# Fitting a helical minibinder to a loop on an AMP-binding protein

A protein loop can be an awkward thing to grip. At this site on an AMP-binding protein from Pseudomonadota, nonpolar proline, methionine and isoleucine side chains lie among charged residues and exposed backbone. A binder has to cover the greasy parts while leaving the polar groups with partners or access to water.

The target sequence: MRGCSLFAGYLGNPQATAAAFTADGWFRTGDLASLDAEGNLRIAGRTKEIINRGGVKFNPLDVEHLLITHPAVEMCAIIPMPDPVLGERACCFVTLREGRQFGFRAMQEWLEKHAMSKVKWPERLEVIDAMPMTPTRKVIKSALVKELERRCYEAQQQQ

The starting binder, an 82-residue miniprotein with three helices: SERIEREFYAIIAEFIRLLSFARRHDPELFRRARAAYRRFLDVYADHPDDEEAVEEAFREYKRALYLLRRAYREYEERRRRQ

Co-folded model of the target and the binder:
């Protein structure tokens, strides 16, 4: 409970800083932030990028970084997908290098080969033809969530 | 610019969806549209102060979206008539 650090203020954004402080001095933003026991500021991953699978919270960044080392994978991004039992499960979107194939089993084999913790393994893999990106080359994960919803809806209509 | 970014964010989800359609139904349009998208991102990231180049690349990206929309509408009309 007490291991988190207080974020004293977000750079250049006094409105976010003012909105984020509580009466106890705890700070909350779109980015998870904390002060450790020595007072060092630590900014964790963004709250929208943390996956909560049945109470186990993890940042998928390590999985993303490992998957892009696979020879077939050009880009990779992991999003939470709603699950009625676990709350969230991880879904991985990839773009592939030209002429390459990469499926769910290949993903699992790569993660196992590199000893990635199984609780972090994506439980769904989707190949996408272009990654939705901001103009500054960051993946727009909300666009991937919409694409997943569309794919799930279309699959239901064809059954 | 803020205008270009706002427009870009408004259309990106539709663009990605229509790219997936084009890969299956019009591979030539798919390649052109994906290239236009990638070119805009490159120009914006690497030459943000070259306003003429950024505007031209964005115009090409929006034209690609127009062509994707048209191809999808034509496909939907043919499908309904069958």
């Amino acid at each position: 409970m007490r291991g988190c650090s207080l974020f004293a203020g977000y750079l250049g954004n006094p409105q976010a800083t003012a909105a984020a402080f509580t009466a106890d001095g705890w700070f909350r933003t779109g980015d998870l932030a904390s002060l450790d026991a020595e007072g060092n500021l630590r900014i964790a991953g963004r709250t929208k990028e943390i996956i909560n699978r049945g109470g186990v919270k993890f940042n998928p960044l390590d999985v993303e970084h490992l998957l892009i080392t696979h020879p077939a994978v050009e880009m990779c991004a992991i999003i939470p997908m709603p699950d009625p039992v676990l709350g969230e499960r991880a879904c991985c979107f990839v773009t592939l290098r030209e002429g390459r194939q990469f499926g769910f089993r290949a993903m699992q084999e790569w993660l196992e080969k590199h000893a990635m913790s199984k609780v972090k393994w994506p439980e769904r893999l989707e190949v996408i033809d272009a990654m939705p990106m901001t103009p500054t080359r960051k993946v727009i994960k909300s666009a991937l969530v919409k694409e997943l919803e569309r794919r799930c809806y279309e699959a239901q209509q064809q059954q | 610019s803020e205008r270009i970014e706002r427009e870009f964010y408004a259309i990106i989800a539709e663009f990605i969806r229509l790219l997936s359609f084009a890969r299956r139904h019009d591979p030539e349009l798919f390649r052109r549209a994906r290239a236009a998208y990638r070119r805009f991102l490159d120009v914006y990231a690497d030459h943000p102060d070259d306003e003429e180049a950024v505007e031209e690349a964005f115009r090409e990206y929006k034209r690609a979206l127009y062509l994707l929309r048209r191809a999808y509408r034509e496909y939907e009309e043919r499908r309904r008539r069958q």

None of these binders has been made or tested, and every structure and binding effect is a prediction.

In the starting model, the binder's first two helices meet the target loop that runs from Ile128 to Ile140. Each design below mutates the current lead, the best binder up to that point, and is compared with it.

## Design 1: Tyr9Phe, Ile16Met and Asp42Ile

On binder helix 1, Tyr9 rests against the target's Thr134, Pro135 and Ile140, and Ile16 against its Ile128, Ala130 and Pro132. Asp42, on helix 2, forms a salt bridge with target Arg137.

Predicted binding is much weaker, and the binder has no reliable placement. Losing a hydroxyl, a branched shape or a charge could each be responsible.

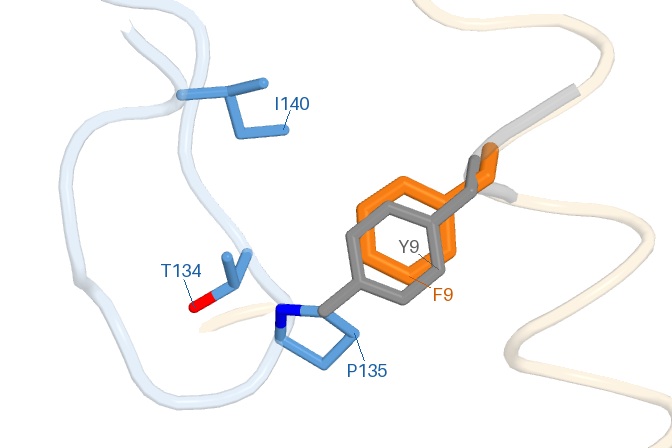
Tyr9Phe beside target Thr134, Pro135 and Ile140, with the old side chain in gray, the new one in orange and target residues in blue. Each close-up shows one of several predicted models, with close polar atoms joined by dashes; the text counts only contacts that most of the models share.

## Design 2: Arg17Asn and Leu19Lys

Both mutations fall on helix 1, where Arg17 lies against target Arg150 and Leu19 grazes target Asp129 and Ala130.

This design comes out far behind in the prediction. Its position on the target is too uncertain for contacts to explain why.

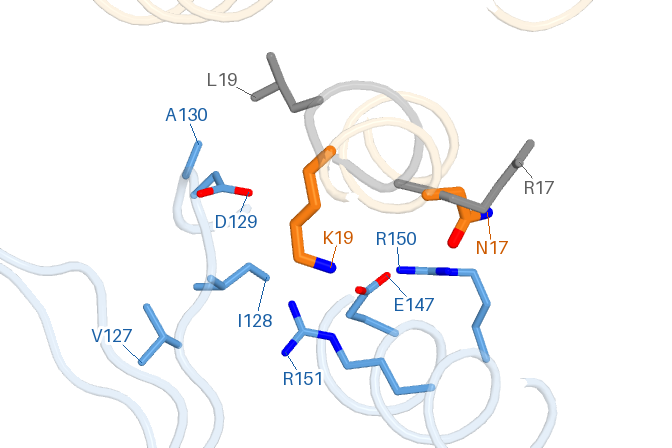
Arg17Asn and Leu19Lys, overlaid on the earlier pose, near target Asp129, Ala130 and Arg150.

## Design 3: Ile16Tyr and Leu41Met

Binder Ile16 covers the nonpolar patch around target Pro132, while Leu41 on helix 2 touches target Met133.

The modelled interaction gets much weaker, with no dependable bound structure. Tyrosine may be too bulky for the patch, though its effect cannot be separated from the methionine's.

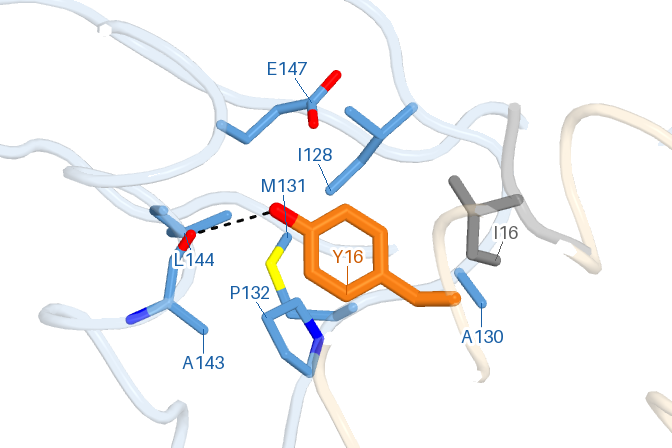
Ile16Tyr among target Ile128, Ala130, Pro132 and Glu147.

## Design 4: Arg38Tyr and Glu51Pro

Arg38 on helix 2 forms a salt bridge with target Glu74. Glu51, on helix 3, has no lasting contact with the target.

The variant is predicted to bind much more tightly and becomes the current lead. The binder shifts, and Tyr38 lies against target Met75 and Ala130 while hydrogen bonding to the backbone of Met131. Binder Arg34 takes over the bridge to Glu74 and also bonds to the backbone of target Asp129.

Tyrosine plausibly suits this spot because it offers both a ring for nonpolar surface and a hydroxyl for exposed backbone. Pro51 makes no steady contact, but it could contribute by shaping helix 3.

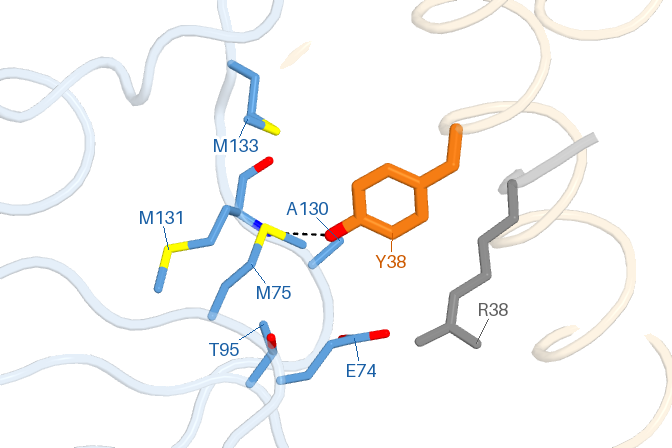
Arg38Tyr with target Glu74, Met75, Ala130 and Met131.

## Design 5: Phe8Asn and Arg17Ala

In the new lead, Phe8 on helix 1 covers target Met133 and Pro135, and Arg17 still meets target Arg150.

Predicted binding falls sharply, leaving no trustworthy pose. Shrinking both side chains may remove too much of helix 1's contact surface in this background.

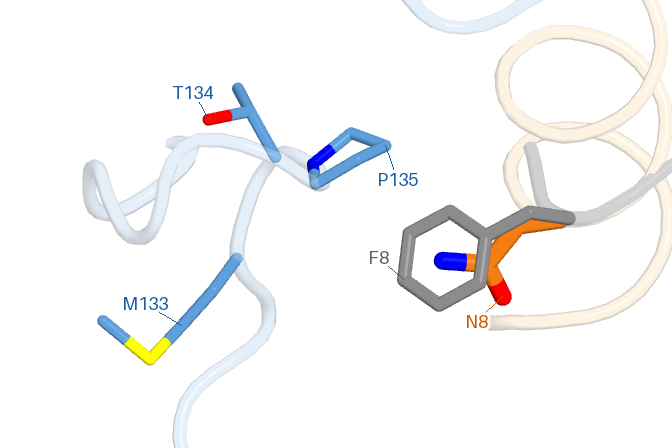
Phe8Asn, superimposed on the earlier pose, beside target Met133, Thr134 and Pro135.

## Design 6: Arg17Ala and His47Phe

Arg17, the neighbor of target Arg150, now changes along with His47, a binder loop residue with no regular target partner.

The pair is predicted to bind far more weakly, and the binder cannot be placed with confidence. Arg17Ala is the link to design 5, but neither design tests it alone.

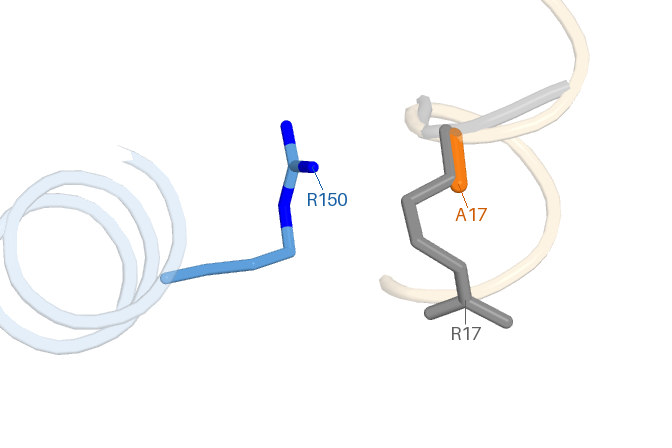
Arg17Ala, overlaid on the earlier pose, next to target Arg150.

## Design 7: Asp42Arg and Glu77Arg

Two acidic binder residues turn basic. Asp42 pairs with target Arg137, while Glu77 on helix 3 has no steady target contact.

Predicted binding is about the same, and the current lead stays. Arg42 only brushes Arg137, and Arg77 finds no partner. The salt bridge appears dispensable, unless the two mutations offset each other.

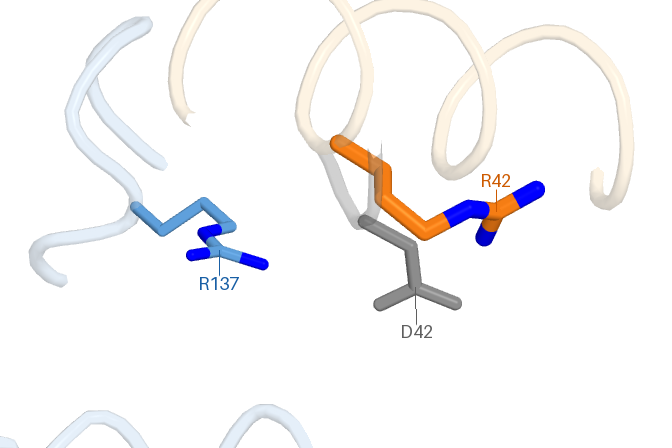
Asp42Arg beside target Arg137.

## Design 8: Ile12Val and Tyr38Arg

Ile12 on helix 1 sits against target Pro132. Tyr38, which contacts target Met75, Ala130 and Met131, reverts to arginine.

The modelled interaction becomes much weaker. Val12 still reaches Pro132 and Arg38 pairs with target Glu74 again, but the binder shifts and its Arg34 loses the links to Glu74 and Asp129. Pro51 is still present, which points toward the tyrosine as the useful part of design 4, although the smaller valine may also cost something.

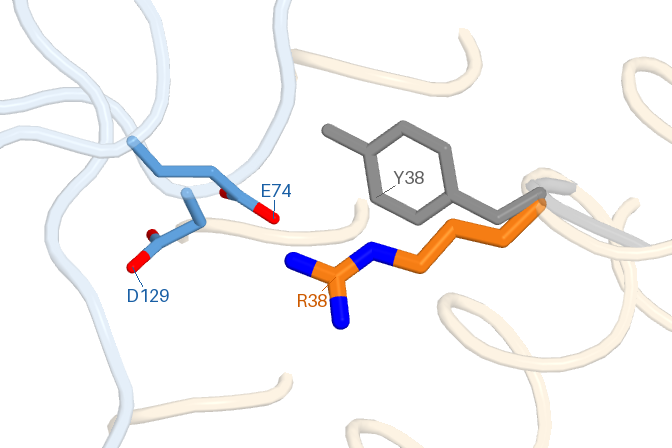
Tyr38Arg with target Glu74 and Asp129, the old binder overlaid on the new pose.

## Design 9: Phe30Gln and Tyr38Arg

The same reversion removes the tyrosine beside target Met131. This time it accompanies a mutation of Phe30 on helix 2, which leans on target Asp129.

This design comes out behind in the prediction. Gln30 hardly reaches Asp129, and Arg38 returns to target Glu74. In the shifted pose, binder Ser20 loses a hydrogen bond to Asp129 and Arg34 its bridge to Glu74. Again, arginine seems a poor replacement for the tyrosine.

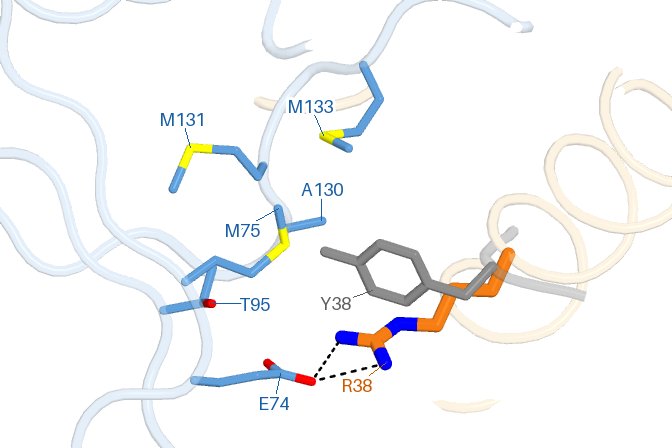
Tyr38Arg among target Glu74, Met75, Ala130 and Met131.

## Design 10: Tyr9Gln, Leu19Ile and Leu41Tyr

Binder Tyr9 spans target Thr134, Pro135 and Ile140, Leu19 skims target Ala130, and Leu41 touches target Met133 and Arg137.

Predicted binding is weaker. Gln9 keeps only Ile140, and Ile19 stays peripheral. Tyr41 spreads along the loop and bonds to the backbone of Met133, while binder Glu5 and Phe40 reach Pro135. However, binder Ala45 and Asp46 let go of Arg137. The added contacts apparently fail to make up for those lost there and at position 9.

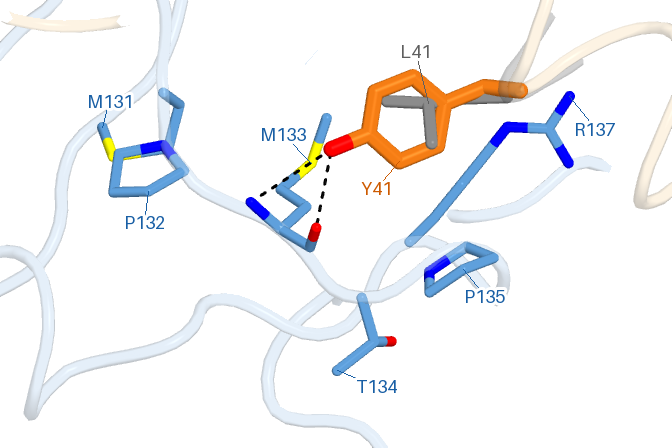
Leu41Tyr alongside target Met133, Thr134, Pro135 and Arg137.

## Design 11: Phe8Asn, Tyr9Glu and Tyr38Arg

Three aromatic binder residues are replaced: Phe8 and Tyr9, which both meet target Pro135, and Tyr38 beside target Ala130 and Met131.

The variant is predicted to bind more weakly. Asn8 has no stable partner, Glu9 retains only target Ile140, and Arg38 pairs with target Glu74. As the binder shifts, its Ile12 reaches Ile140, but its Ser20 and Arg34 lose their polar links. Removing so many rings probably leaves the loop poorly covered.

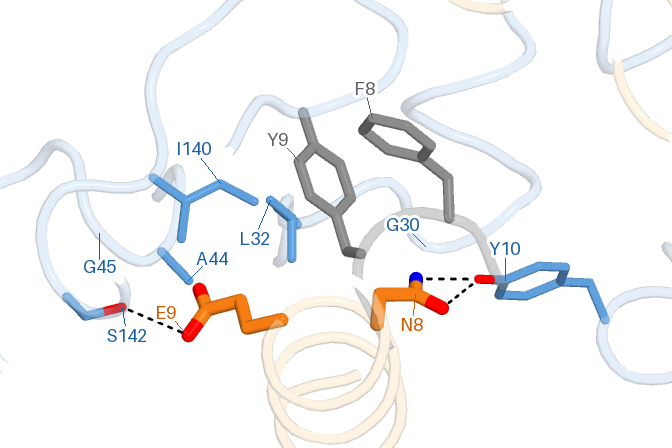
Phe8Asn and Tyr9Glu with target residues including Ile140 and Ser142, the old binder superimposed on the new pose.

## Design 12: Phe8His and Tyr9His

The two binder rings around target Pro135 both become histidine.

The modelled interaction is far weaker, and no convincing pose emerges. Histidine is aromatic, but it is smaller and more polar, so it may match this largely nonpolar surface poorly.

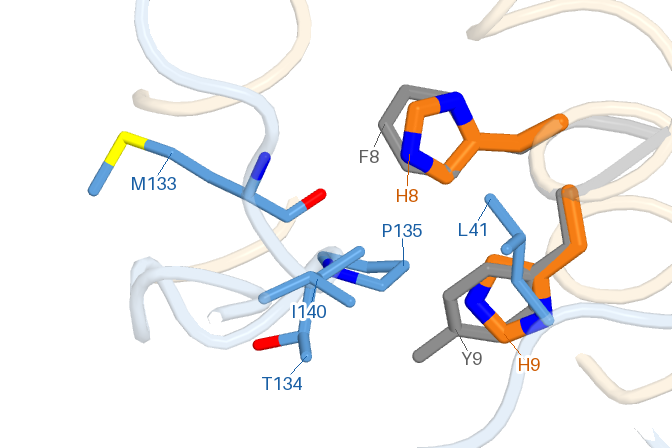
Phe8His and Tyr9His, overlaid on the earlier pose, near target Met133, Thr134, Pro135 and Ile140.

## Design 13: Tyr38Phe and Leu41Thr

On helix 2, Tyr38 hydrogen bonds to the backbone of target Met131, and Leu41 rests against target Met133 and Arg137.

This pair lands far behind in the prediction, without a reliable complex. Phenylalanine lacks the hydroxyl for that bond, and threonine offers less nonpolar surface than leucine. Either loss could matter.

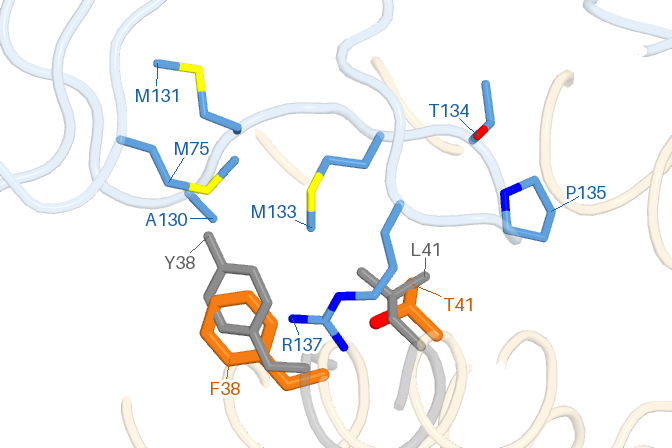
Tyr38Phe and Leu41Thr with target Met75, Ala130, Met131, Met133 and Arg137.

## Design 14: Phe8His and Pro51Glu

Binder Phe8 contacts target Met133 and Pro135. Pro51, which has no consistent target contact, reverts to glutamate.

Predicted binding is much weaker, and the pose is uncertain. As in design 12, histidine may fit position 8 badly, but a structural role for Pro51 is also possible.

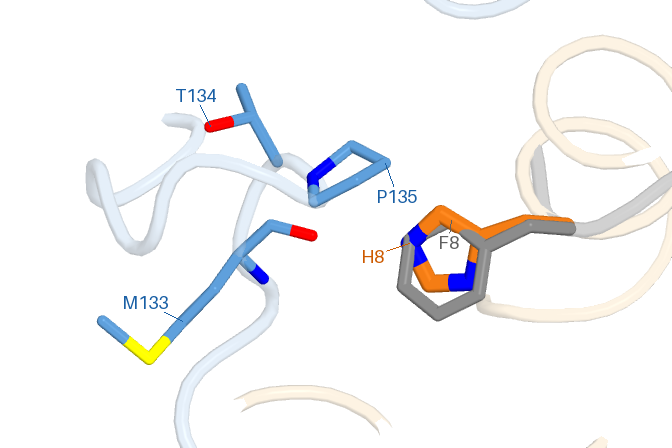
Phe8His, superimposed on the earlier pose, beside target Met133, Thr134 and Pro135.

## Design 15: Phe8Asn, Ala10Glu and Asp42Arg

Binder Phe8 lies over target Met133 and Pro135, Ala10 on helix 1 has no steady target partner, and Asp42 bridges to target Arg137.

The modelled interaction gets stronger, and all three mutations enter the current lead. Asn8 hydrogen bonds to the backbone of Met133 and touches Pro135. Glu10 makes no lasting contact, and Arg42 only grazes Arg137. The binder shifts, bringing its Glu5 and Phe40 onto Pro135 and its Arg34 onto target Ala130. In exchange, binder Tyr9 leaves Pro135, Ser20 loses its bond to target Asp129, and Arg34 its bridge to target Glu74.

An amide is well suited to bonding with backbone, yet Asn8 shows no such bond in designs 5 and 11. Its value probably depends on the accompanying mutations and the pose they allow.

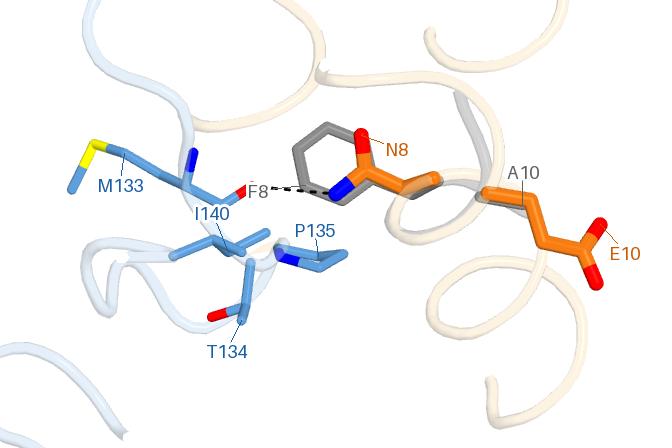
Phe8Asn and Ala10Glu with target Met133, Thr134, Pro135 and Ile140, the old binder overlaid on the new pose.

## Design 16: Arg17Ala and Val54Ile

Binder Arg17 lies against target Arg150, while Val54 on helix 3 has no persistent target contact.

This design comes out ahead in the prediction and becomes the current lead. Ala17 still touches Arg150, binder Ala13 now meets target Ala143 and Lys146, and Ile54 gains no partner.

Removing a long, positive side chain beside another arginine may let helix 1 settle against the target's helix. Designs 5 and 6 carry the same mutation and have much weaker predicted binding, so any benefit seems to need the changes from design 15, Ile54, or both.

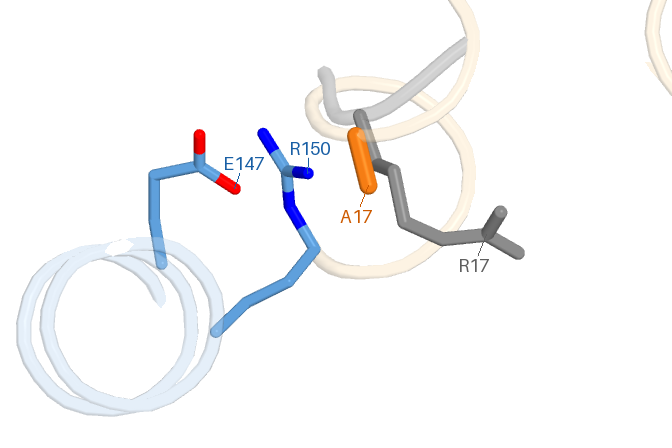
Arg17Ala beside target Glu147 and Arg150.

## The resulting binder

Design 16 is the best overall, with a confidently modelled interface and much stronger predicted binding than the start. It carries Phe8Asn, Ala10Glu, Arg17Ala, Arg38Tyr, Asp42Arg, Glu51Pro and Val54Ile.

Its sequence: SERIERENYEIIAEFIALLSFARRHDPELFRRARAAYYRFLRVYADHPDDPEAIEEAFREYKRALYLLRRAYREYEERRRRQ

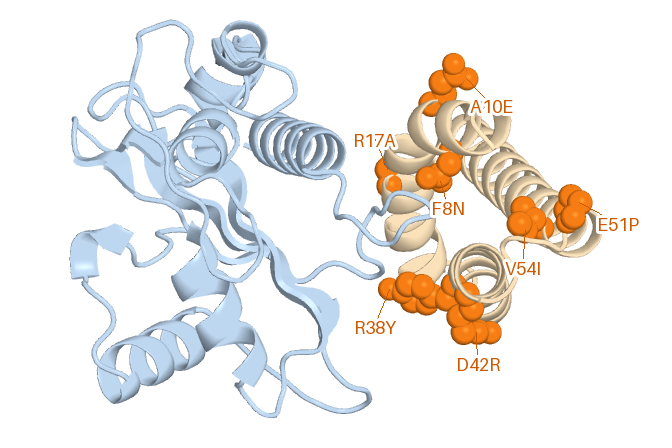
The final complex, with the target in pale blue, the binder in pale orange and side chains that differ from the start as orange spheres.

## What this target wants from a binder

The predictions favor covering the loop's nonpolar surface while hydrogen bonding to its backbone. On helix 2, Tyr37 and Tyr38 do both, touching target Ala130 and bonding to Met131. Binder Tyr37 and Asn8 also bond to the backbone of target Met133, and Arg34 to that of target Asp129, whose side chain pairs with binder Arg23.

Around these bonds, the favored design keeps aliphatic side chains at binder positions 12, 16 and 41, over target Ile128, Pro132 and Met133. Rings supply further cover: binder Phe40 and Tyr44 meet target Pro135, Phe30 meets target Asp129, and Tyr9 touches target Ile140 while bonding to Ser142. Small alanines at binder positions 13 and 17 fit against the target's helix.

The predictions disfavor designs with arginine at position 38, histidine at 8, or replacements for Tyr9, Ile16 or Leu41, although all of these come with other mutations. A salt bridge from position 42 to target Arg137 appears optional. Asn8 and Ala17 are favored only in context: together they sharply weaken predicted binding in an earlier lead, yet both belong to the best design.